# Mutating an antibody Fv against a four helix bundle protein

The target is a four helix bundle protein from Bacteroidota.

Target sequence (residues unprefixed): MKSELQITKPIADSIVKLCFDVLEFSKLYDQDTSNNPKKIFQCNDDIKEGLNWFIGSETNQEMNKNVRAYKQAVKNTLDVYKNLKISFSNKEKIISTLIDLNQHLTELEKQIK

Starting Fv (heavy chain H: and light chain L:, each numbered sequentially): VH: QVQLQESGAELVRPGASVKLSCKASGYTFLSYDMNWVKQRPGQGLEWIGNINPFNGNTNYNQKFKDKATLTVDKSSNTAYIQLSSPTSEDSAVYYCTRGDFPLDYWGQGTTLTVSA VL: DIQLTQSPALMSASPGEKVTMTCSASSSLTLIYWYQQKPRSSPKPWIYLYSNLASGVPARFSGSGSGTSYSLTISSMEAEDAATYYCQQLKRGTRTFGGGTKLELK

Modelled complex:
């Protein structure tokens, strides 16, 4: 028997938009060529990949696995930004958006089971 | 200003490998995936694939995985598509277009004609 | 496998008419985008995430979605709206375009 994917579309849409926002806000940081750390590019790639797997989920079991992995990518990315020693205008916005993204992913986990 | 400047029109014989280019300017090249889209005359759009210019990772439409090879040159902010063993079915306009999610900026298109 | 069905393939409308075209996605969890293309021009982003207007798009345009069905609506047709509209699905890193709806001025 196939497991049906049971998610609230509004919360899934919010997760997608928060991911999009994180990536767009972080791209202003990329313009600092004097300190363009590979770890920010890696974080952005991890956030994109997490979304791609999340969208690719076809069962609740797959969704649970992919959401947990995505939350880990978000947590790791948050740690990277919190440990950056440089100051830039979007840093706090990125951090708050990543916190919001984690909260939405946590809410989605509860809705699945 | 974001600009994607594609190479000029190409006329090739069947079987002769061809490589089309897309030079990006006005943004941080490494920050966005580059996509390629095919449009045959009077036809719709087909996504060929994309490449992450930071790490070179590619995703291909399965229809094109044995036809197209996507590469980038980071030093010149240029993306490439190479078409192997072209046939008349490959005659089309090829667009490069930037985006991780929406395809937000598009090149002007390169017309490829494959004829004997 | 992944299919994105657009309808109608061709339609016409007089100035002031309401226009609606549809796009059927392969699943409900997917990213839907719309593009406008005029002859001899590159496509332009028009609507992203099925309901958000791209920059510079007139307010007479709107997008909506429910389940696997998505639509683009023009509340009052204008001559400049004549174009081909493509929907695009992004799922599992793969992009699929619909066949397009050609909108002509009647």
């Amino acid at each position: 028997m196939k497991s049906e994917l049971q998610i609230t579309k509004p919360i899934a849409d919010s997760i997608v938009k928060l991911c999009f926002d994180v990536l767009e806000f972080s791209k202003l940081y990329d313009q600092d060529t004097s300190n363009n750390p590979k770890k920010i590019f890696q974080c952005n790639d991890d956030i994109k990949e997490g979304l791609n797997w999340f969208i690719g989920s076809e069962t609740n079991q797959e969704m649970n696995k992919n959401v947990r992995a995505y939350k880990q990518a978000v947590k790791n990315t948050l740690d990277v930004y919190k440990n950056l020693k440089i100051s830039f205008s979007n840093k706090e916005k990125i951090i708050s958006t990543l916190i919001d993204l984690n909260q939405h992913l946590t809410e989605l986990e509860k809705q699945i089971k | 200003q974001v600009q994607l400047q594609e190479s000029g029109a190409e006329l090739v014989r069947p079987g002769a490998s061809v490589k089309l280019s897309c030079k990006a300017s006005g943004y941080t090249f490494l920050s966005y995936d580059m996509n390629w889209v095919k449009q045959r005359p009077g036809q719709g759009l087909e996504w060929i694939g994309n490449i992450n210019p930071f790490n070179g990772n590619t995703n291909y439409n399965q229809k094109f995985k044995d036809k197209a090879t996507l590469t980038v040159d980071k030093s010149s902010n240029t993306a490439y598509i190479q078409l192997s063993s072209p046939t008349s079915e490959d005659s089309a306009v090829y667009y490069c277009t930037r985006g991780d999610f929406p395809l937000d900026y598009w090149g002007q298109g390169t017309t490829l004609t494959v004829s004997a | 496998d992944i299919q994105l069905t657009q309808s109608p393939a061709l339609m016409s409308a007089s100035p002031g008419e309401k226009v609606t075209m549809t796009c059927s996605a392969s699943s409900s969890l997917t990213l839907i985008y719309w593009y406008q293309q005029k002859p001899r021009s590159s496509p332009k982003p028009w609507i992203y995430l099925y309901s958000n207007l791209a920059s510079g798009v007139p307010a007479r345009f709107s997008g909506s979605g429910s389940g696997t069905s998505y639509s683009l609506t023009i509340s009052s047709m204008e001559a400049e709206d004549a174009a081909t509209y493509y929907c695009q699905q992004l799922k599992r890193g793969t992009r699929t375009f619909g066949g397009g709806t050609k909108l002509e001025l009647k």

Every structure and effect on binding described here comes from computation, not from measurement.

## Step 1: N to D at position H:55, S to A at position L:28

Problem: What follows from an added acid in CDR-H2 and a lost hydroxyl in CDR-L1?

Solution: The pair is predicted to be damaging, so the starting design remains the parent sequence, on which the next step builds. H:N55 grazes target D45, and H:D55 puts a like charge beside it, suggesting repulsion. L:A28 loses only a faint contact with K9.

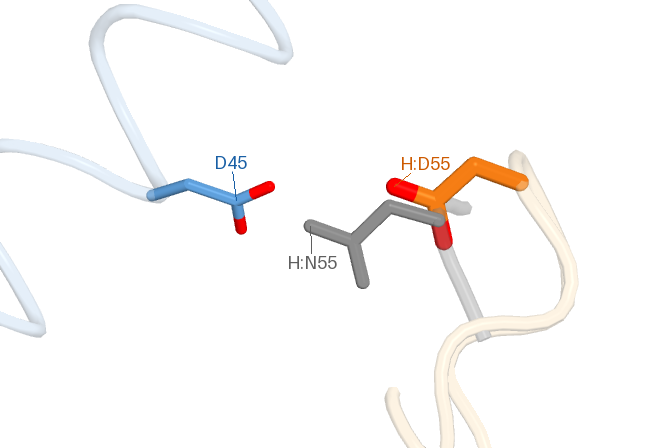
N to D at position H:55 near D45, with the old side chain gray, the new one orange and target residues blue. In every panel, a dashed line is a polar contact in that particular model; the text goes by what most predictions agree on, which may be fewer bonds.

## Step 2: L to Y at position L:90, G to H at position L:93, R to M at position L:95

Problem: How does CDR-L3 fare with two new rings and no charge at L:95?

Solution: It comes out level in the prediction, and the parent sequence stays. L:Y90 and L:H93 turn marginal contacts into hydrogen bonds with N52, while neither residue at L:95 engages the target steadily. Losses elsewhere, including the salt bridge from H:D100 to K27, may offset the gains.

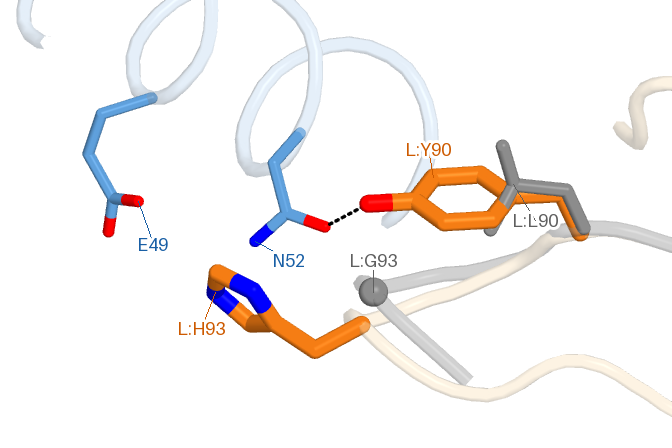
G to H at position L:93 and L to Y at position L:90, with target E49 and N52.

## Step 3: L to F at position H:30, Y to I at position H:32

Problem: Does it matter where CDR-H1 carries an aromatic ring?

Solution: The calculation disfavors this rearrangement. The new residues still lie against F41 and K27, respectively, but K27 loses its salt bridge to H:D100 and sits near positive H:R98. Step 2 tolerates losing that bridge, so the added repulsion may matter more.

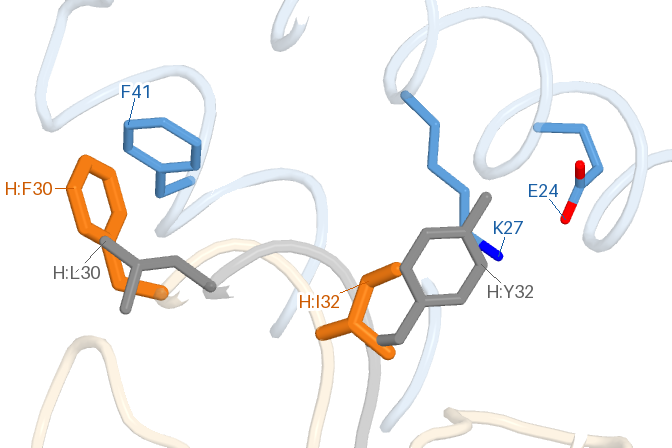
Y to I at position H:32 and L to F at position H:30, with target E24, K27 and F41.

## Step 4: L to I at position H:30, S to F at position H:31, Y to F at position H:32

Problem: How does a more hydrophobic CDR-H1 fare?

Solution: It is far less likely to bind, by the model. H:I30 largely lets go of F41, H:F31 meets F41 where the serine met K27, and H:F32 stays against K27. These modest changes do not explain so large a drop.

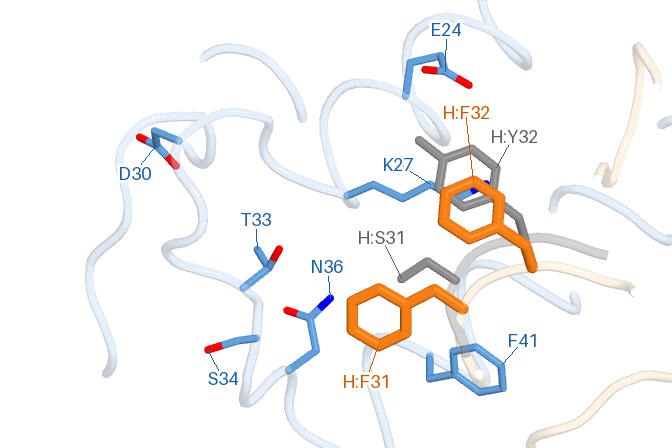
S to F at position H:31 and Y to F at position H:32, with target residues including K27 and F41.

## Step 5: S to M at position L:28, L to S at position L:49

Problem: What if a side chain grows in CDR-L1 while another shrinks in CDR-L2?

Solution: The pair is predicted to be tolerated, without gain, and is not kept. L:M28 stays peripheral, brushing L5 and K9. L:S49 gives up most of leucine's contact with V16, which therefore seems dispensable.

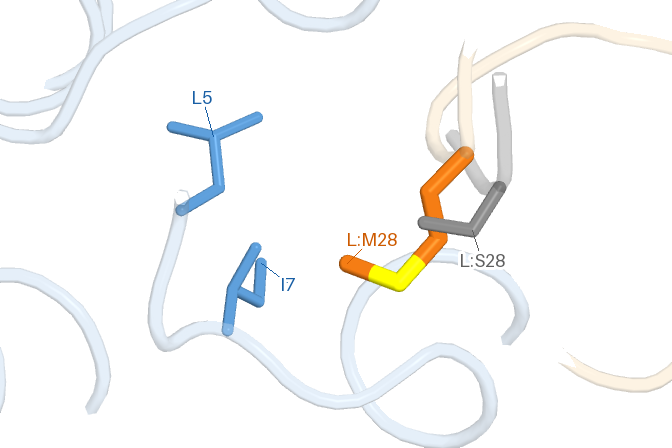
S to M at position L:28, with target L5 and I7.

## Step 6: N to Y at position H:57, Y to L at position L:50

Problem: What happens when CDR-H2 gains a tyrosine and CDR-L2 loses one?

Solution: The variant comes out behind in the prediction. H:57 has no stable target contact either way, making L:50 the likelier cause. There, tyrosine rests against K9 and D13 and hydrogen bonds to D13, whereas leucine lacks the hydroxyl and only skims K9.

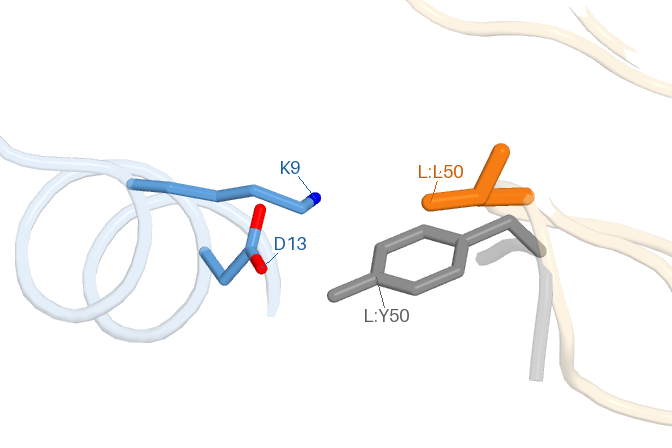
Y to L at position L:50, with target K9 and D13.

## Step 7: Y to L at position L:50, G to P at position L:93

Problem: How does that leucine fare alongside a proline in CDR-L3?

Solution: The combination is predicted to destabilize the complex greatly. The D13 hydrogen bond disappears again, and L:P93 loses glycine's slight contact with N52. Proline may distort the loop, since L:R92 leaves G56 and approaches the like charge of K48.

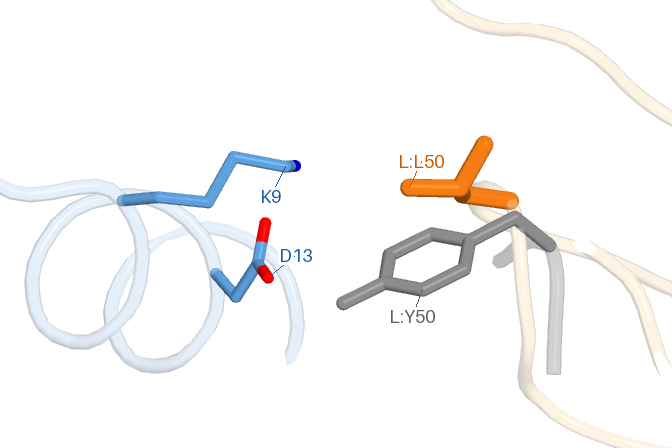
Y to L at position L:50 in this variant, beside target K9 and D13.

## Step 8: S to F at position L:28, L to Q at position L:29

Problem: What comes of placing a ring and an amide side by side in CDR-L1?

Solution: Binding becomes less likely, by the model. L:L29 nestles among L5, I7 and I55, while L:Q29 scarcely reaches I55, probably because a polar side chain suits this oily patch poorly. L:F28 merely brushes L5.

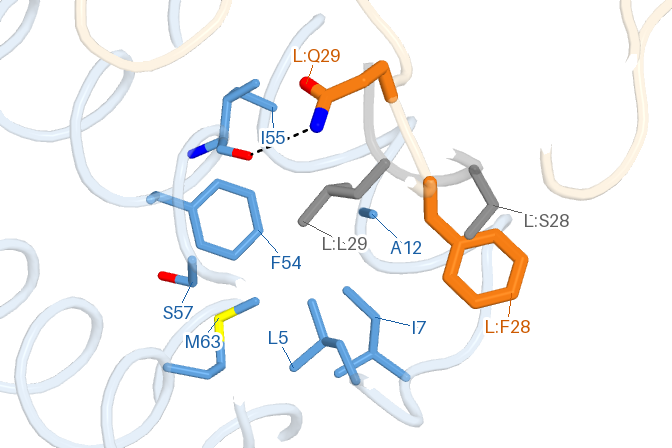
L to Q at position L:29 and S to F at position L:28, with target residues including L5, I7 and I55.

## Step 9: N to S at position H:55, P to G at position H:102, G to H at position L:93

Problem: What do smaller residues in CDR-H2 and CDR-H3 do alongside a CDR-L3 histidine?

Solution: Together they are predicted to be advantageous, giving a new parent sequence. Where glycine hardly met N52, L:H93 lies against it, makes a backbone hydrogen bond with it and also hydrogen bonds to E49. H:G102 gives up proline's contact with F20, which L:L49 picks up, and H:S55 still grazes D45. Histidine plausibly helps, but it also appears in the neutral step 2 and cannot take sole credit.

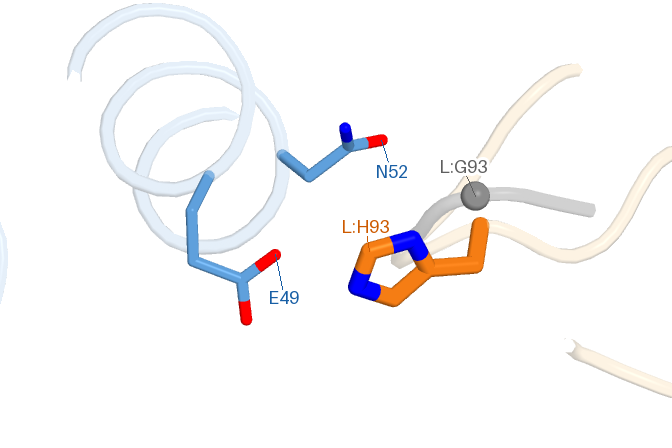
G to H at position L:93, with target E49 and N52.

## Step 10: S to W at position H:31, D to Y at position H:100, K to N at position L:91

Problem: How do large aromatics in CDR-H1 and CDR-H3 combine with an amide in CDR-L3?

Solution: The set is disfavored by the calculation. H:W31 reaches beyond K27 to S26, D30, F41 and N44, but H:Y100 forfeits the salt bridges to K27 and K48, and L:N91 loosens contact with G56 and E58. The lost charge pairing may outweigh the added surface.

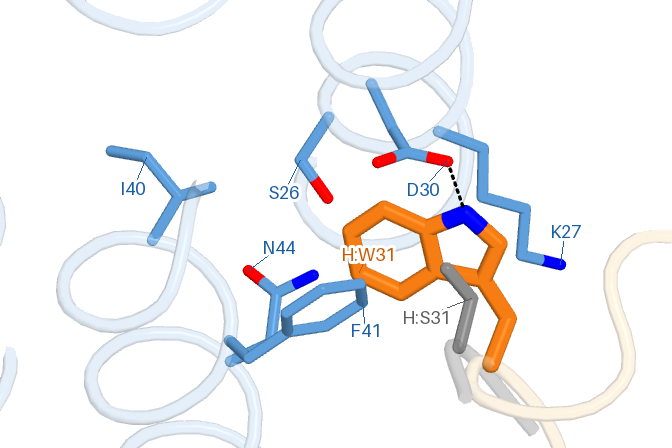
S to W at position H:31, with target residues including K27, D30 and F41.

## Step 11: L to I at position L:31, K to N at position L:91

Problem: What if that amide is paired instead with a leucine isomer in CDR-L1?

Solution: This pair comes out ahead in the prediction and joins the parent sequence. L:I31 keeps leucine's contacts with V16 and I55, while L:N91 touches the target less than lysine did. The benefit may be indirect, as L:Y33 now meets F20 and L:H93 settles against E49 and W53.

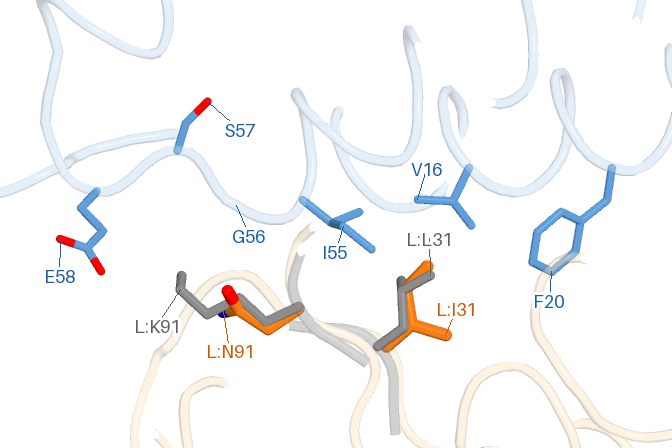
L to I at position L:31 and K to N at position L:91, with target residues including V16, I55 and G56.

## Step 12: N to D at position H:52, L to D at position L:29, N to T at position L:91

Problem: How do acids in CDR-H2 and CDR-L1 fare with a CDR-L3 threonine?

Solution: They are predicted to be severely damaging. L:D29 abandons the hydrophobic target residues L5, I7, F54 and I55, echoing step 8. H:D52 gains a salt bridge to K48 but trades its hydrogen bond to D45 for likely repulsion. L:T91 remains marginal.

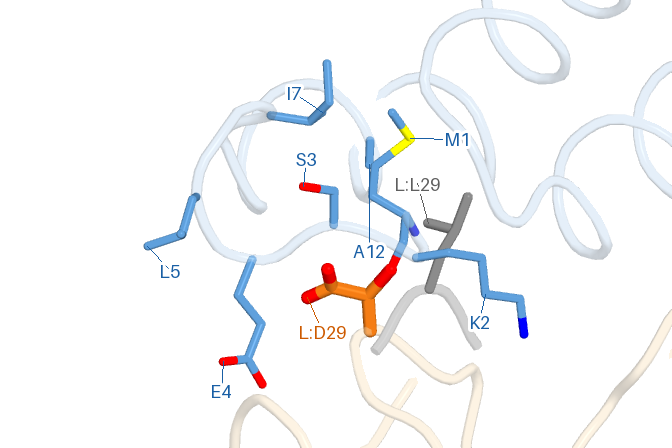
L to D at position L:29, with target residues including K2, L5 and I7.

## Step 13: N to R at position H:52, D to I at position H:100

Problem: What results from adding a base to CDR-H2 and removing an acid from CDR-H3?

Solution: The mutations are predicted to destabilize the complex. H:R52 pairs with E49 and hydrogen bonds to target N52, but lies near positive K48. H:I100 loses both of aspartate's salt bridges. The Fv also shifts on the target, making blame hard to assign.

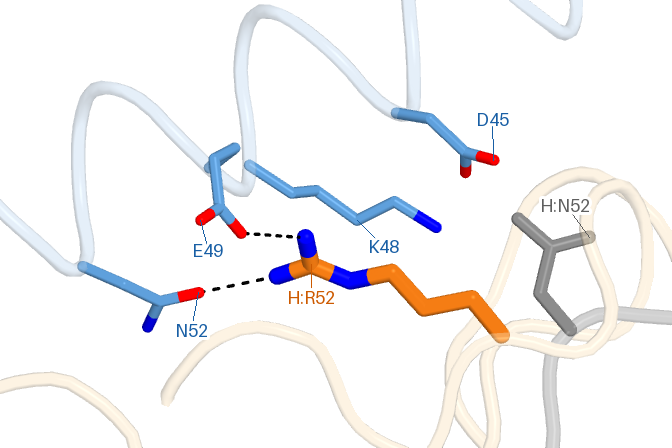
N to R at position H:52, with target D45, K48, E49 and N52.

## Step 14: T to Y at position L:30, I to L at position L:31, N to K at position L:91

Problem: What if step 11 is reversed while CDR-L1 gains a tyrosine?

Solution: The prediction puts this variant behind. L:Y30 newly reaches A12, V16 and I55, and L:K91 forms a salt bridge with E58. However, L:L31 loses V16, L:L29 loses I7 and I55, and L:Y33 loses F20, so the new ring may displace its neighbors.

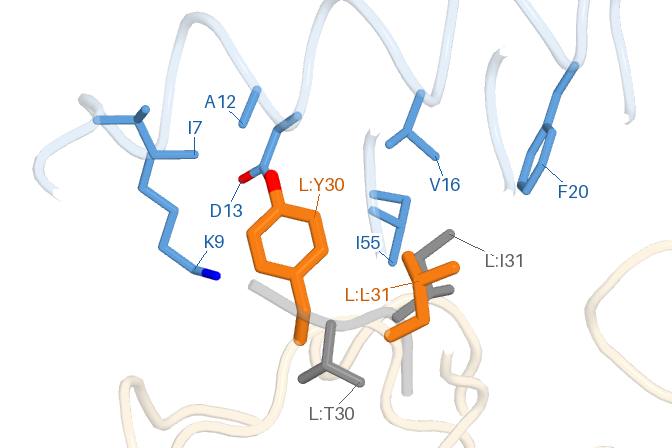
T to Y at position L:30 and I to L at position L:31, with target residues including A12, V16 and I55.

## Step 15: F to Y at position H:54, D to N at position H:100, Y to A at position L:33

Problem: How do a CDR-H2 hydroxyl, a CDR-H3 amide and a CDR-L1 alanine add up?

Solution: The calculation strongly disfavors them. H:Y54 leaves K38 and gains a hydrogen bond to Q42, neutral H:N100 cannot form the lysine salt bridges, and L:A33 no longer reaches F20. Losing anchors on both chains may explain why the Fv changes position.

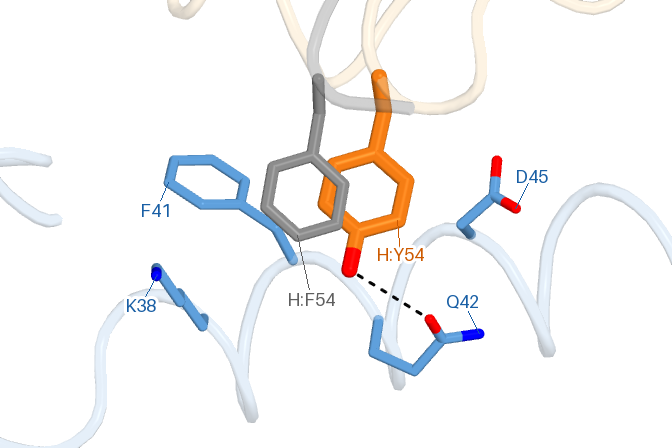
F to Y at position H:54, with target K38, F41, Q42 and D45.

## Step 16: N to G at position H:52, F to Y at position H:101

Problem: What if CDR-H2 loses a side chain while CDR-H3 gains a hydroxyl?

Solution: Predicted binding is about unchanged, and the parent sequence stays. H:Y101 keeps the ring contacts with F20, K48 and L51 and adds hydrogen bonds to target N52 and the K48 backbone. These may balance the bonds lost from H:52 to D45 and from L:R95 to N52.

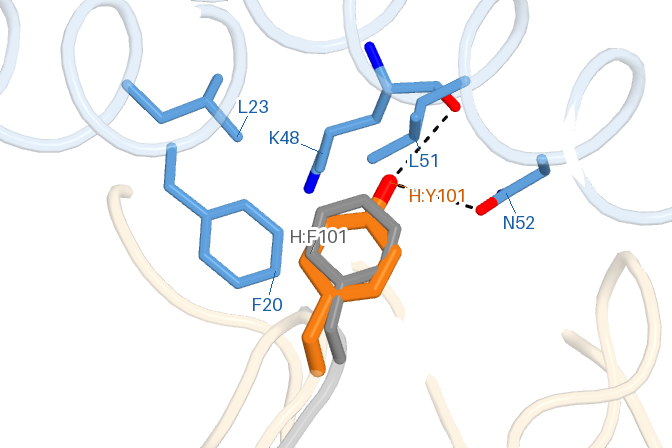
F to Y at position H:101, with target residues including F20, K48 and N52.

## Step 17: I to L at position L:31, R to F at position L:95

Problem: How does restoring the CDR-L1 leucine combine with a CDR-L3 phenylalanine?

Solution: By the model, this variant is less likely to bind. L:F95 loses arginine's hydrogen bond to N52. L:L31 still meets V16 and I55, but L:Y33 loses F20 and L:L29 loses I7, as in step 14, hinting that isoleucine helps position its neighbors.

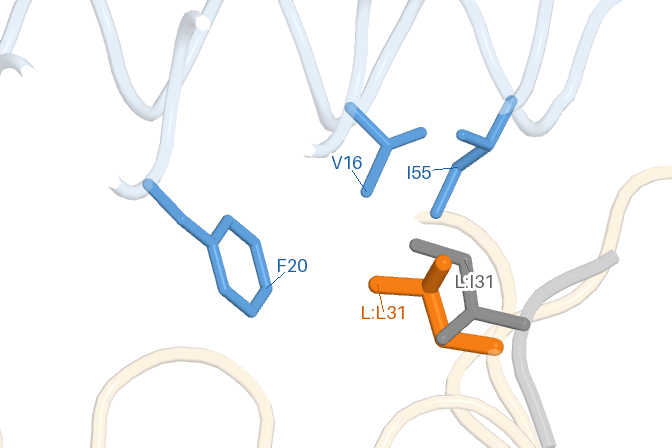
I to L at position L:31, with target V16, F20 and I55.

## What this target wants from a binder

The best design comes from step 11 and is far ahead of the start in the prediction. It carries H:S55, H:G102 and L:H93 from step 9, plus L:I31 and L:N91.

Final sequence: VH: QVQLQESGAELVRPGASVKLSCKASGYTFLSYDMNWVKQRPGQGLEWIGNINPFSGNTNYNQKFKDKATLTVDKSSNTAYIQLSSPTSEDSAVYYCTRGDFGLDYWGQGTTLTVSA VL: DIQLTQSPALMSASPGEKVTMTCSASSSLTIIYWYQQKPRSSPKPWIYLYSNLASGVPARFSGSGSGTSYSLTISSMEAEDAATYYCQQLNRHTRTFGGGTKLELK

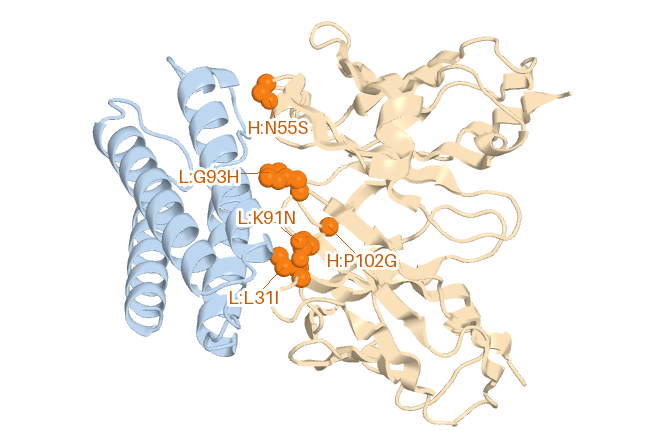
The final complex, with the target pale blue, the binder pale orange and side chains that differ from the start as orange spheres.

Every step combines mutations, so preferences at single positions are inferences. On the heavy chain, the predictions favor an acid at H:100 facing K27 and K48, with the unmutated H:D33 also pairing with K48. An aromatic at H:101 covers F20, K48 and L51, while H:L30 and H:F54 meet F41 and H:Y32 meets K27.

On the light chain, they favor aliphatic L:L29 and L:I31 against the patch around L5, I7, V16 and I55, with tyrosines at L:33 for F20 and L:50 for D13. Hydrogen-bonding side chains suit L:93, facing E49, and L:95, facing N52.

The predictions disfavor variants with acids beside D45, polar residues at L:29, proline at L:93, or replacements for H:D100 or L:Y50. Extra bulk that gains contacts while established ones are lost brings no predicted advantage.